# Antibody edits against a BrnT family toxin

The target is a bacterial BrnT family toxin, the toxic partner in a toxin–antitoxin pair.

Target sequence: MVYTKNKSFSFEWDNLKSEKNLKKHGVSFELAMTVFDDPWAWITTDEKHSTVTEVREWIVGLSDNGVLVVVFTKRLHGKVYRIISARAASRRERRIYEDFKKLSF

Its site spans strands, a loop and a helical stretch, and the binder is an antibody Fv with heavy and light chains.

Starting design: VH: QVQLVQSGAEVKKPGASVKVSCKASGYTFTSFLIHWVRQAPGQGLEWMGYISPFTGVAKYNEKFRGKATMTSDTSASTAYMELSSLRSDDTAVYYCARSDFLSLYFDYWGQGTTVTVSS VL: DIVMTQSPSTLSASVGDRVTITCKASQDIEKYLAWYQQKPGKAPKLLISDASTLQSGVPSRFSGSGSGTEFTLTISSLQPDDFATYFCQQLEDYPLTFGQGTKLEIK

Folding the sequences together gives this model.
């Protein structure tokens, strides 16, 4: 699936993985892509799950329904963001996100 | 290969200031926090705070607020910590260390910078 | 502030011994604890994250266990390279805090 939400890049995902993620975590990939609209979202490399040929990243931020942790990879020189998994942030993760947001205004 | 390289040892007089650098390589500098940790001679480790190269914002251990100023220069992939109004009890080794935003464990450390404050 | 208390402060042991170092938190930190090794004149090195997760390149003789307020680092068969100072660190809440350290010395 390919979705265009911003003129600078678009989203894609495997529909079967999206269905599994929704069943397992209660989070749709449609909801997950809304995290990328959060100006306070924080992105880091997922070094544990990255390979030489596929760099995976986390984004933590506020979606249309709560704070999420979303794993993705960039393709086509950053023109396409492939969503791999998404879940609600834990209570500790939400506390860390809110603290970081307060420091950033 | 991830590496943090700190500036060299410093000898200062009381009342002076010092700026320690921590140059990062082998990873995306803006994707990780840089923490600063103090170790006084023969003592344990003490977390001082961090800088986020992503936002440019620092978080301080309140014990060091006003003493330490943490900044970064993304174009140089370098974090800095400045210590002001130095006293003899500021004599320590100062480490930089990296963590991700959430896990917070320090997976890579700089080699340390010895700051000696003596009259 | 969450206070981390290590015991013992100093431990004498021989090559081949099994050693255990304990770290106690002043409040529940769930699994959010790391262990570091530091040799004289060197930076600390991460051994274990999340109480029990062994870091890449760390020998399997190192293990961590515990949750809540009590945690242990175990070295199953001590090697010459293991004589160092060990620190725990809580990662539950700011300010991040370390235990005072345990110096592991050759007997």
């Amino acid at each position: 699936m390919v979705y265009t939400k911003n003129k600078s890049f678009s989203f894609e995902w495997d529909n079967l993985k999206s269905e599994k993620n929704l069943k397992k975590h209660g989070v749709s990939f449609e909801l997950a892509m809304t995290v990328f609209d959060d100006p306070w979202a924080w992105i880091t490399t997922d070094e544990k799950h990255s390979t030489v040929t596929e760099v995976r990243e986390w984004i933590v931020g506020l979606s249309d329904n709560g704070v999420l942790v979303v794993v993705f990879t960039k393709r086509l020189h950053g023109k396409v963001y492939r969503i791999i998994s998404a879940r609600a942030a834990s209570r500790r993760e939400r506390r860390i996100y809110e603290d970081f947001k307060k420091l950033s205004f | 290969q991830v590496q943090l390289v700190q500036s060299g040892a410093e000898v200062k007089k009381p009342g002076a200031s010092v700026k320690v650098s921590c140059k990062a390589s082998g990873y995306t500098f803006t994707s990780f926090l840089i923490h600063w940790v103090r170790q006084a001679p023969g003592q344990g480790l003490e977390w001082m705070g961090y800088i986020s190269p992503f936002t440019g914002v620092a978080k301080y251990n309140e014990k060091f607020r006003g003493k330490a100023t943490m900044t970064s220069d993304t174009s140089a992939s370098t974090a800095y910590m400045e210590l002001s109004s130095l006293r003899s009890d500021d004599t320590a080794v100062y480490y930089c260390a990296r963590s991700d935003f959430l896990s917070l464990y320090f997976d890579y450390w700089g080699q340390g910078t010895t700051v000696t404050v003596s009259s | 502030d969450i206070v981390m208390t290590q015991s013992p402060s100093t431990l004498s042991a021989s090559v081949g011994d099994r050693v255990t170092i304990t770290c106690k938190a002043s409040q529940d930190i769930e699994k959010y604890l790391a262990w570091y090794q530091q040799k004289p004149g060197k930076a600390p090195k991460l051994l274990i994250s999340d109480a029990s997760t062994l870091q890449s390149g760390v020998p399997s003789r190192f293990s961590g266990s515990g949750s809540g307020t009590e945690f242990t680092l175990t070295i199953s068969s001590l090697q010459p390279d293991d004589f160092a100072t060990y620190f725990c660190q809580q990662l539950e809440d700011y300010p991040l805090t370390f235990g005072q350290g345990t110096k592991l010395e050759i007997k």

The target's strands supply Trp42, Ile43, Thr44, Thr45, Trp58, Val60 and Val69, and the loop supplies Glu47. The helical part adds Arg92, Glu93, Arg95, Ile96, Asp99, Phe100, Leu103 and Ser104. Numbering runs sequentially along each chain and follows no antibody scheme.

All structures and binding outcomes here are computed, and none is measured. Each trial edits the working design, the best so far, and is compared with it.

## Trial 1: heavy F101W

Heavy Phe101, in CDR-H3, rests against target Trp42, Ile96, Tyr97 and Phe100. What does a larger aromatic ring do here?

Prediction: Predicted binding is much weaker, and Phe stays. The antibody can no longer be placed reliably on the target. Tryptophan may be too bulky for this hydrophobic pocket between strand and helix.

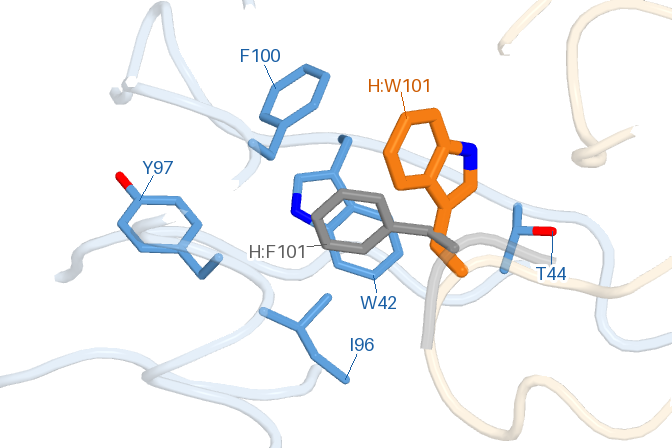
Heavy F101W, with the old side chain gray, the new one orange, and target Trp42, Thr44, Ile96, Tyr97 and Phe100 blue. Here and below, any dashes link polar atoms that lie close in one sampled model; some don't hold up in repeat predictions, and the text doesn't count them.

## Trial 2: light E92K

Light Glu92, in CDR-L3, forms salt bridges with target Arg92 and Arg95, plus a backbone hydrogen bond to the latter. What follows from reversing its charge?

Prediction: The modelled interface deteriorates sharply, so the edit is dropped. No dependable complex emerges, probably because lysine replaces attraction to the arginines with repulsion.

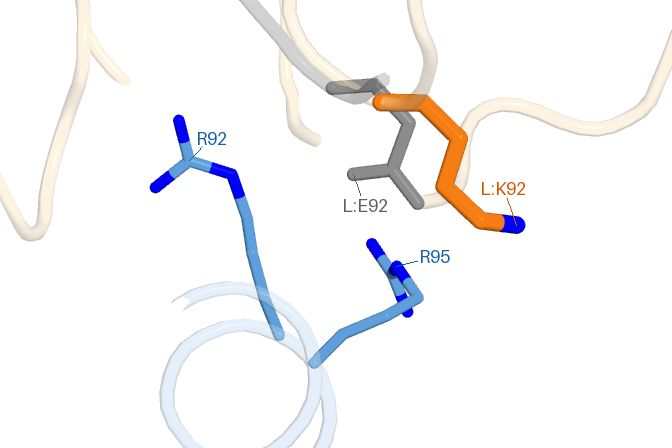
Light E92K beside target Arg92 and Arg95.

## Trial 3: heavy D100R

Heavy Asp100, in CDR-H3, lies against target Trp58. How does a long, positive arginine compare?

Prediction: Predicted binding is about the same, and the working design keeps Asp. Arginine hydrogen-bonds to target Thr44 and the backbone of Thr45, while heavy Ser52 meets target Trp42. Target Glu47 loses both its packing with heavy Phe32 and its closeness to the like-charged heavy Asp107. These gains and losses may cancel.

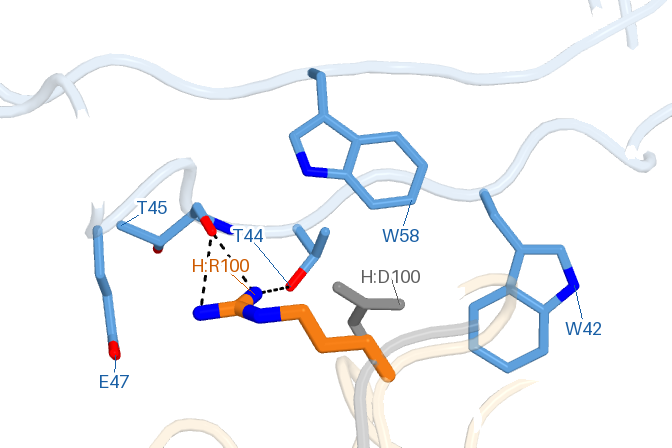
Heavy D100R with target Trp42, Thr44, Thr45, Glu47 and Trp58.

## Trial 4: heavy L102V

Heavy Leu102, in CDR-H3, nestles among target Trp58, Val60, Glu93 and Ile96, and its backbone hydrogen-bonds to target Arg92. What happens with the shorter valine?

Prediction: Leu stays, since predicted binding is far weaker. The variant's placement is uncertain, but valine plausibly lacks the reach to touch both strand and helix.

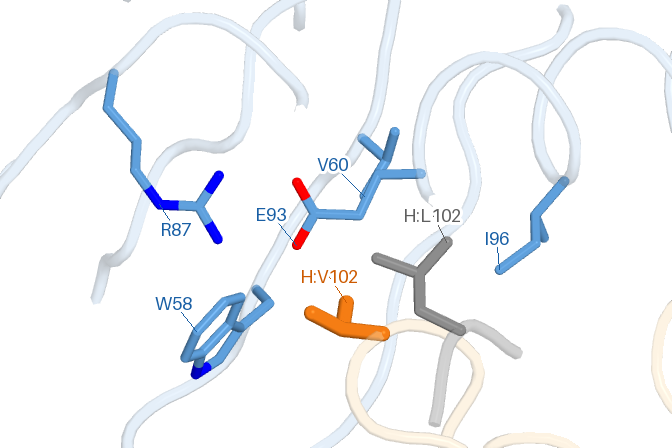
Heavy L102V among target Trp58, Val60, Arg87, Glu93 and Ile96.

## Trial 5: heavy L102I

Isoleucine matches leucine in size but branches nearer the backbone. How does it fare in heavy Leu102's place among target Trp58, Val60, Glu93 and Ile96?

Prediction: The modelled interface again deteriorates greatly, and the edit is set aside. There is no trustworthy structure to inspect. Valine and isoleucine both branch at the beta carbon, which suggests that leucine's shape matters as well as its hydrophobicity.

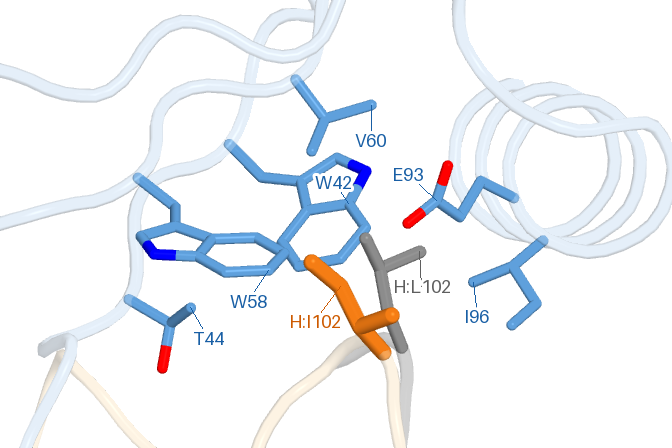
Heavy L102I with target Trp42, Thr44, Trp58, Val60, Glu93 and Ile96.

## Trial 6: heavy F32L

Heavy Phe32, in CDR-H1, leans on target Thr45 and Glu47. What comes of trading its ring for leucine?

Prediction: Predicted binding is weaker, so Phe remains. Leucine only grazes target Thr44. Although light Glu92 gains packing with target Arg92, heavy Ser31 and Leu102 lose theirs with target Thr44 and Ile96 respectively, and heavy Arg98 loses its salt bridge to target Glu47. The ring seems to support contacts beyond its own.

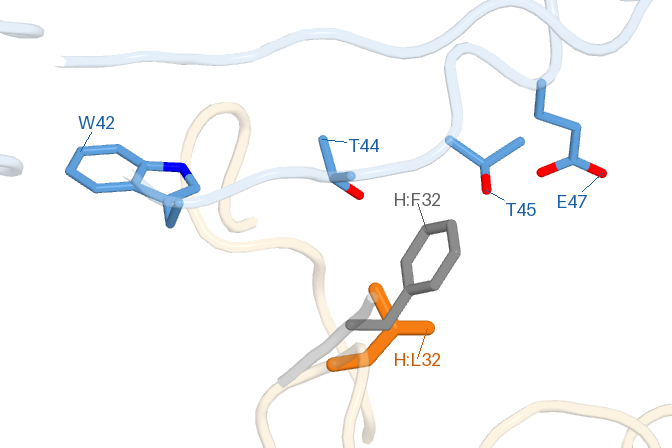
Heavy F32L near target Trp42, Thr44, Thr45 and Glu47.

## Trial 7: heavy Y27R

Heavy Tyr27, in CDR-H1, just brushes target Glu47. What does a positive charge near that acid do?

Prediction: The result is much weaker predicted binding, and Tyr is kept. The complex has no convincing arrangement. So faint an original contact does not explain the loss, though tyrosine may help shape its own loop.

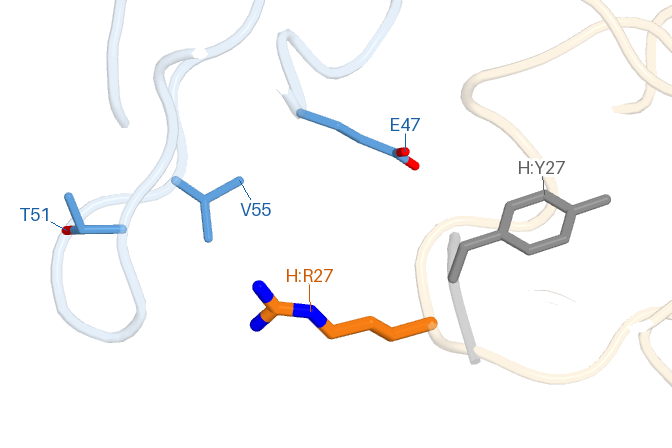
Heavy Y27R with target Glu47, Thr51 and Val55.

## Trial 8: light Y32E

Light Tyr32, in CDR-L1, sits against target Arg92. How does an acid compare with a ring beside this arginine?

Prediction: The modelled interface deteriorates severely, and the edit is discarded. The variant cannot be positioned with confidence. A possible salt bridge appears to be a poor substitute for the broad face that tyrosine offers arginine.

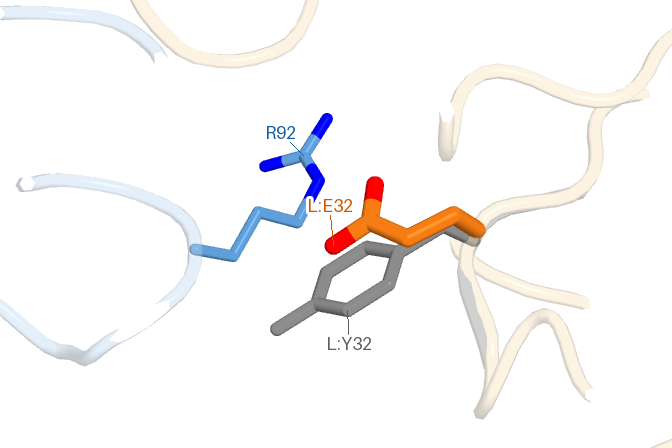
Light Y32E, laid onto the working design's pose, beside target Arg92.

## Trial 9: heavy F101L

Heavy Phe101 contacts target Trp42, Ile96, Tyr97 and Phe100. What does a smaller, aliphatic side chain do in this pocket?

Prediction: Predicted binding is much stronger, and heavy F101L enters the working design. Leucine keeps target Trp42, Ile96 and Phe100 while giving up Tyr97. Taken with the tryptophan result, this suggests a tight pocket that holds leucine more comfortably than a ring.

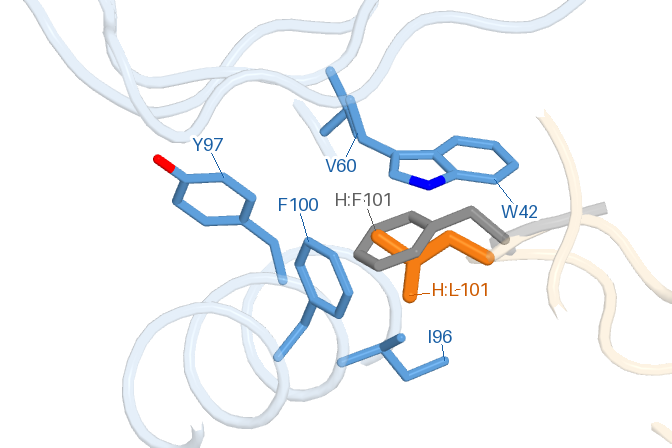
Heavy F101L among target Trp42, Val60, Ile96, Tyr97 and Phe100.

## Trial 10: heavy A58L

Heavy Ala58, in CDR-H2, makes only glancing contact with target Leu103. What is the effect of more hydrophobic bulk?

Prediction: Ala stays, as predicted binding becomes far weaker. No reliable placement is found, and the contacts offer no explanation. Leucine might crowd the antibody's own structure.

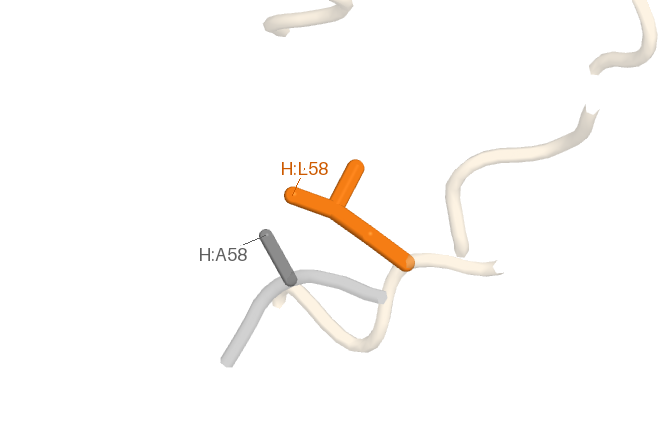
Heavy A58L, with no target residue near enough to draw.

## Trial 11: light Y32R

Light Tyr32 lies against target Arg92. What happens when the binder presents an arginine of its own?

Prediction: The modelled interface deteriorates drastically, so Tyr remains. How the partners would meet is unclear. Repulsion may contribute, but because glutamate also fares badly, loss of the ring is the likelier shared cause.

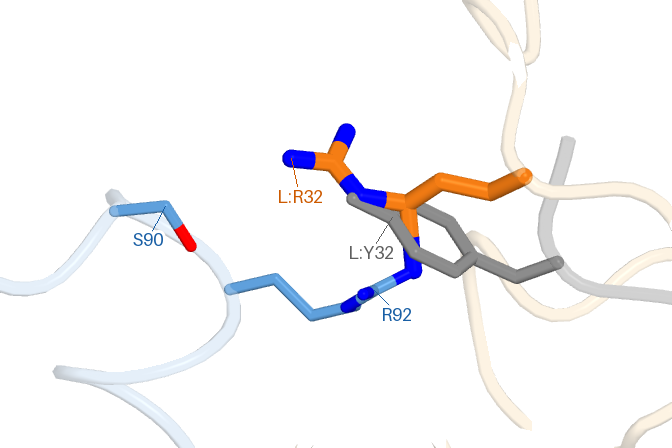
Light Y32R near target Ser90 and Arg92.

## Trial 12: light Y94F

Light Tyr94, in CDR-L3, skims target Ile96 and Asp99. What does removing its hydroxyl do?

Prediction: Predicted binding is essentially unchanged, and the edit is not carried forward. Phenylalanine retains a faint contact with target Asp99, so the hydroxyl seems to contribute little.

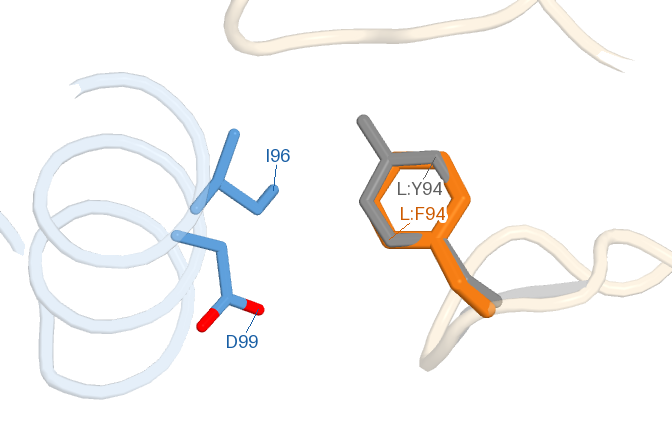
Light Y94F beside target Ile96 and Asp99.

## Trial 13: heavy F54A

Heavy Phe54, in CDR-H2, presses against target Trp42. What follows from trimming it to a methyl group?

Prediction: The modelled interface improves, and heavy F54A joins the working design. Alanine makes no lasting contact with the target, so contacts do not account for the gain. Perhaps the ring fits awkwardly at this edge of the site.

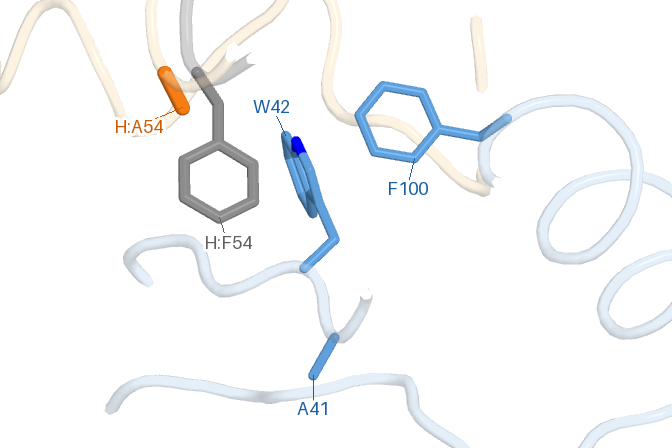
Heavy F54A with target Ala41, Trp42 and Phe100.

## Trial 14: heavy R98Y

Heavy Arg98, at the base of CDR-H3, forms a salt bridge with target Glu47. How does a neutral aromatic residue compare?

Prediction: Predicted binding is far weaker, and Arg is retained. Tyrosine hardly reaches target Glu47, which also loses heavy Phe32. Packing shifts elsewhere: target Trp42 exchanges heavy Asp100 for heavy Leu33, and target Phe100 exchanges heavy Thr55 for heavy Tyr50 and Val57. These new contacts apparently cannot make up for the salt bridge.

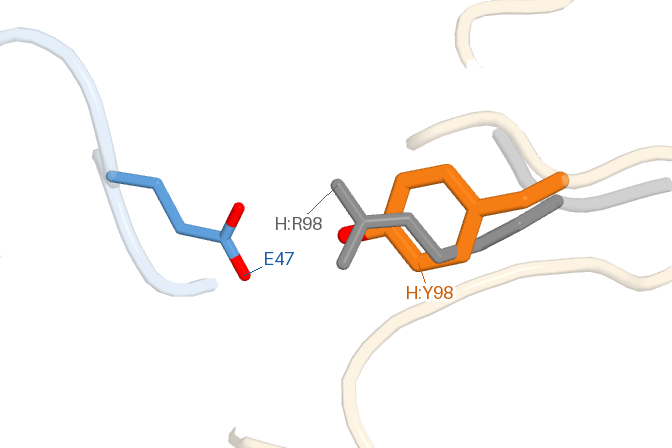
Heavy R98Y beside target Glu47.

## Trial 15: light D93R

Light Asp93, in CDR-L3, forms a salt bridge with target Arg95. What does reversing this charge do?

Prediction: Predicted binding is stronger, and the working design takes on light D93R. The new arginine lies against target Arg95 despite their like charges. Arginines can stack their flat ends, and such packing may outweigh the repulsion, though charge alone would suggest the opposite result.

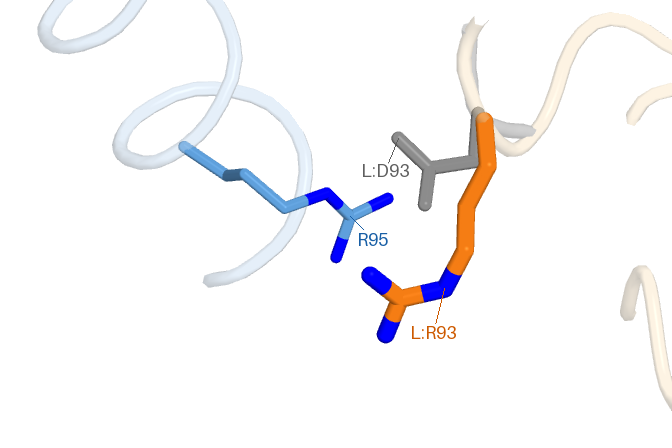
Light D93R beside target Arg95.

## Trial 16: heavy R98D

Heavy Arg98 pairs with the negative charge of target Glu47. What happens with a short acid in its place?

Prediction: The modelled interface deteriorates greatly, and Arg stays. Aspartate holds no steady contact with the target, and heavy Phe32 and Asp107 both part from target Glu47. As with tyrosine, the missing salt bridge is the probable cause.

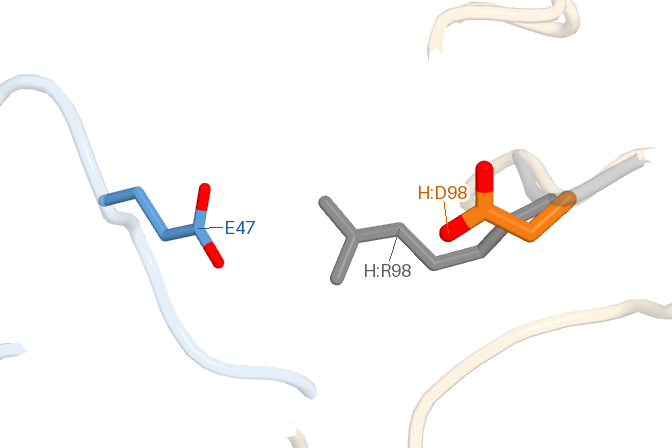
Heavy R98D with target Glu47.

## Trial 17: heavy L101F

Heavy Leu101 touches target Trp42, Ile96 and Phe100. How does phenylalanine fare here with heavy F54A and light D93R in place?

Prediction: Predicted binding is weaker, so Leu remains. The ring adds target Trp58, Val60 and Tyr97 to this position's contacts, while heavy Leu33 gains target Trp42 and heavy Val57 gains target Phe100 and Ser104. However, heavy Ser52 and Asp100 lose target Phe100 and Trp42 respectively, and heavy Ser103 loses its backbone hydrogen bond to target Arg92. The ring seems to touch more at the cost of displacing its neighbours.

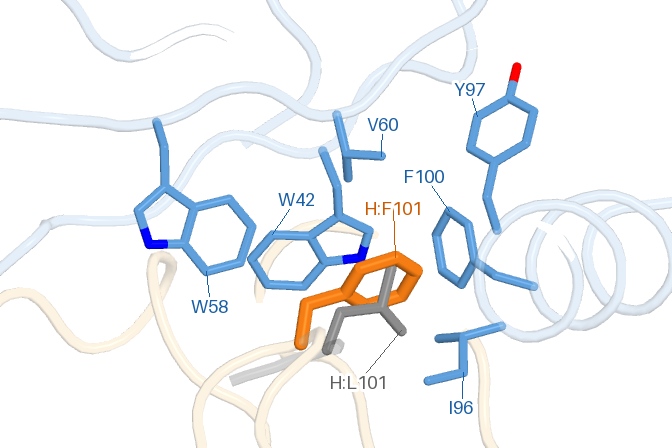
Heavy L101F among target Trp42, Trp58, Val60, Ile96, Tyr97 and Phe100.

## The resulting design

The best design overall carries heavy F54A/F101L and light D93R. Its predicted binding is much stronger than the starting design's, and its interface is modelled with confidence.

Final design: VH: QVQLVQSGAEVKKPGASVKVSCKASGYTFTSFLIHWVRQAPGQGLEWMGYISPATGVAKYNEKFRGKATMTSDTSASTAYMELSSLRSDDTAVYYCARSDLLSLYFDYWGQGTTVTVSS VL: DIVMTQSPSTLSASVGDRVTITCKASQDIEKYLAWYQQKPGKAPKLLISDASTLQSGVPSRFSGSGSGTEFTLTISSLQPDDFATYFCQQLERYPLTFGQGTKLEIK

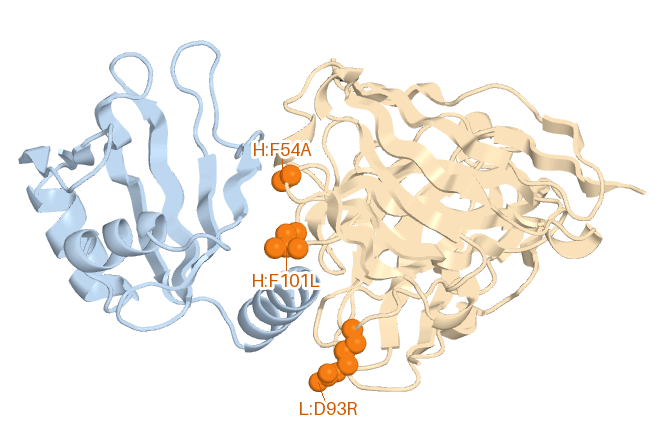
The whole final complex, with the target pale blue, the binder pale orange, and the side chains changed by heavy F54A/F101L and light D93R as orange spheres.

## What this target wants from a binder

The predictions favor leucines at heavy 101 and 102, set into the hydrophobic surface of target Trp42, Trp58, Val60, Ile96 and Phe100. Fit appears to count for more than added contact: aromatic rings at heavy 101 and beta-branched residues at heavy 102 are disfavored.

Around this core, they favor heavy Arg98 and Phe32 at target Glu47, light Tyr32 against target Arg92, and light Glu92 bridging target Arg92 and Arg95. Charge needs judging position by position, since a positive residue weakens predicted binding at light 92 but strengthens it at light 93.

Elsewhere, the predictions favor alanine over phenylalanine at heavy 54, and are indifferent to heavy D100R and light Y94F. They argue against leucine's bulk at heavy 58, against charged replacements like those tried for heavy Tyr27 and light Tyr32, and against giving up the salt bridge to target Glu47.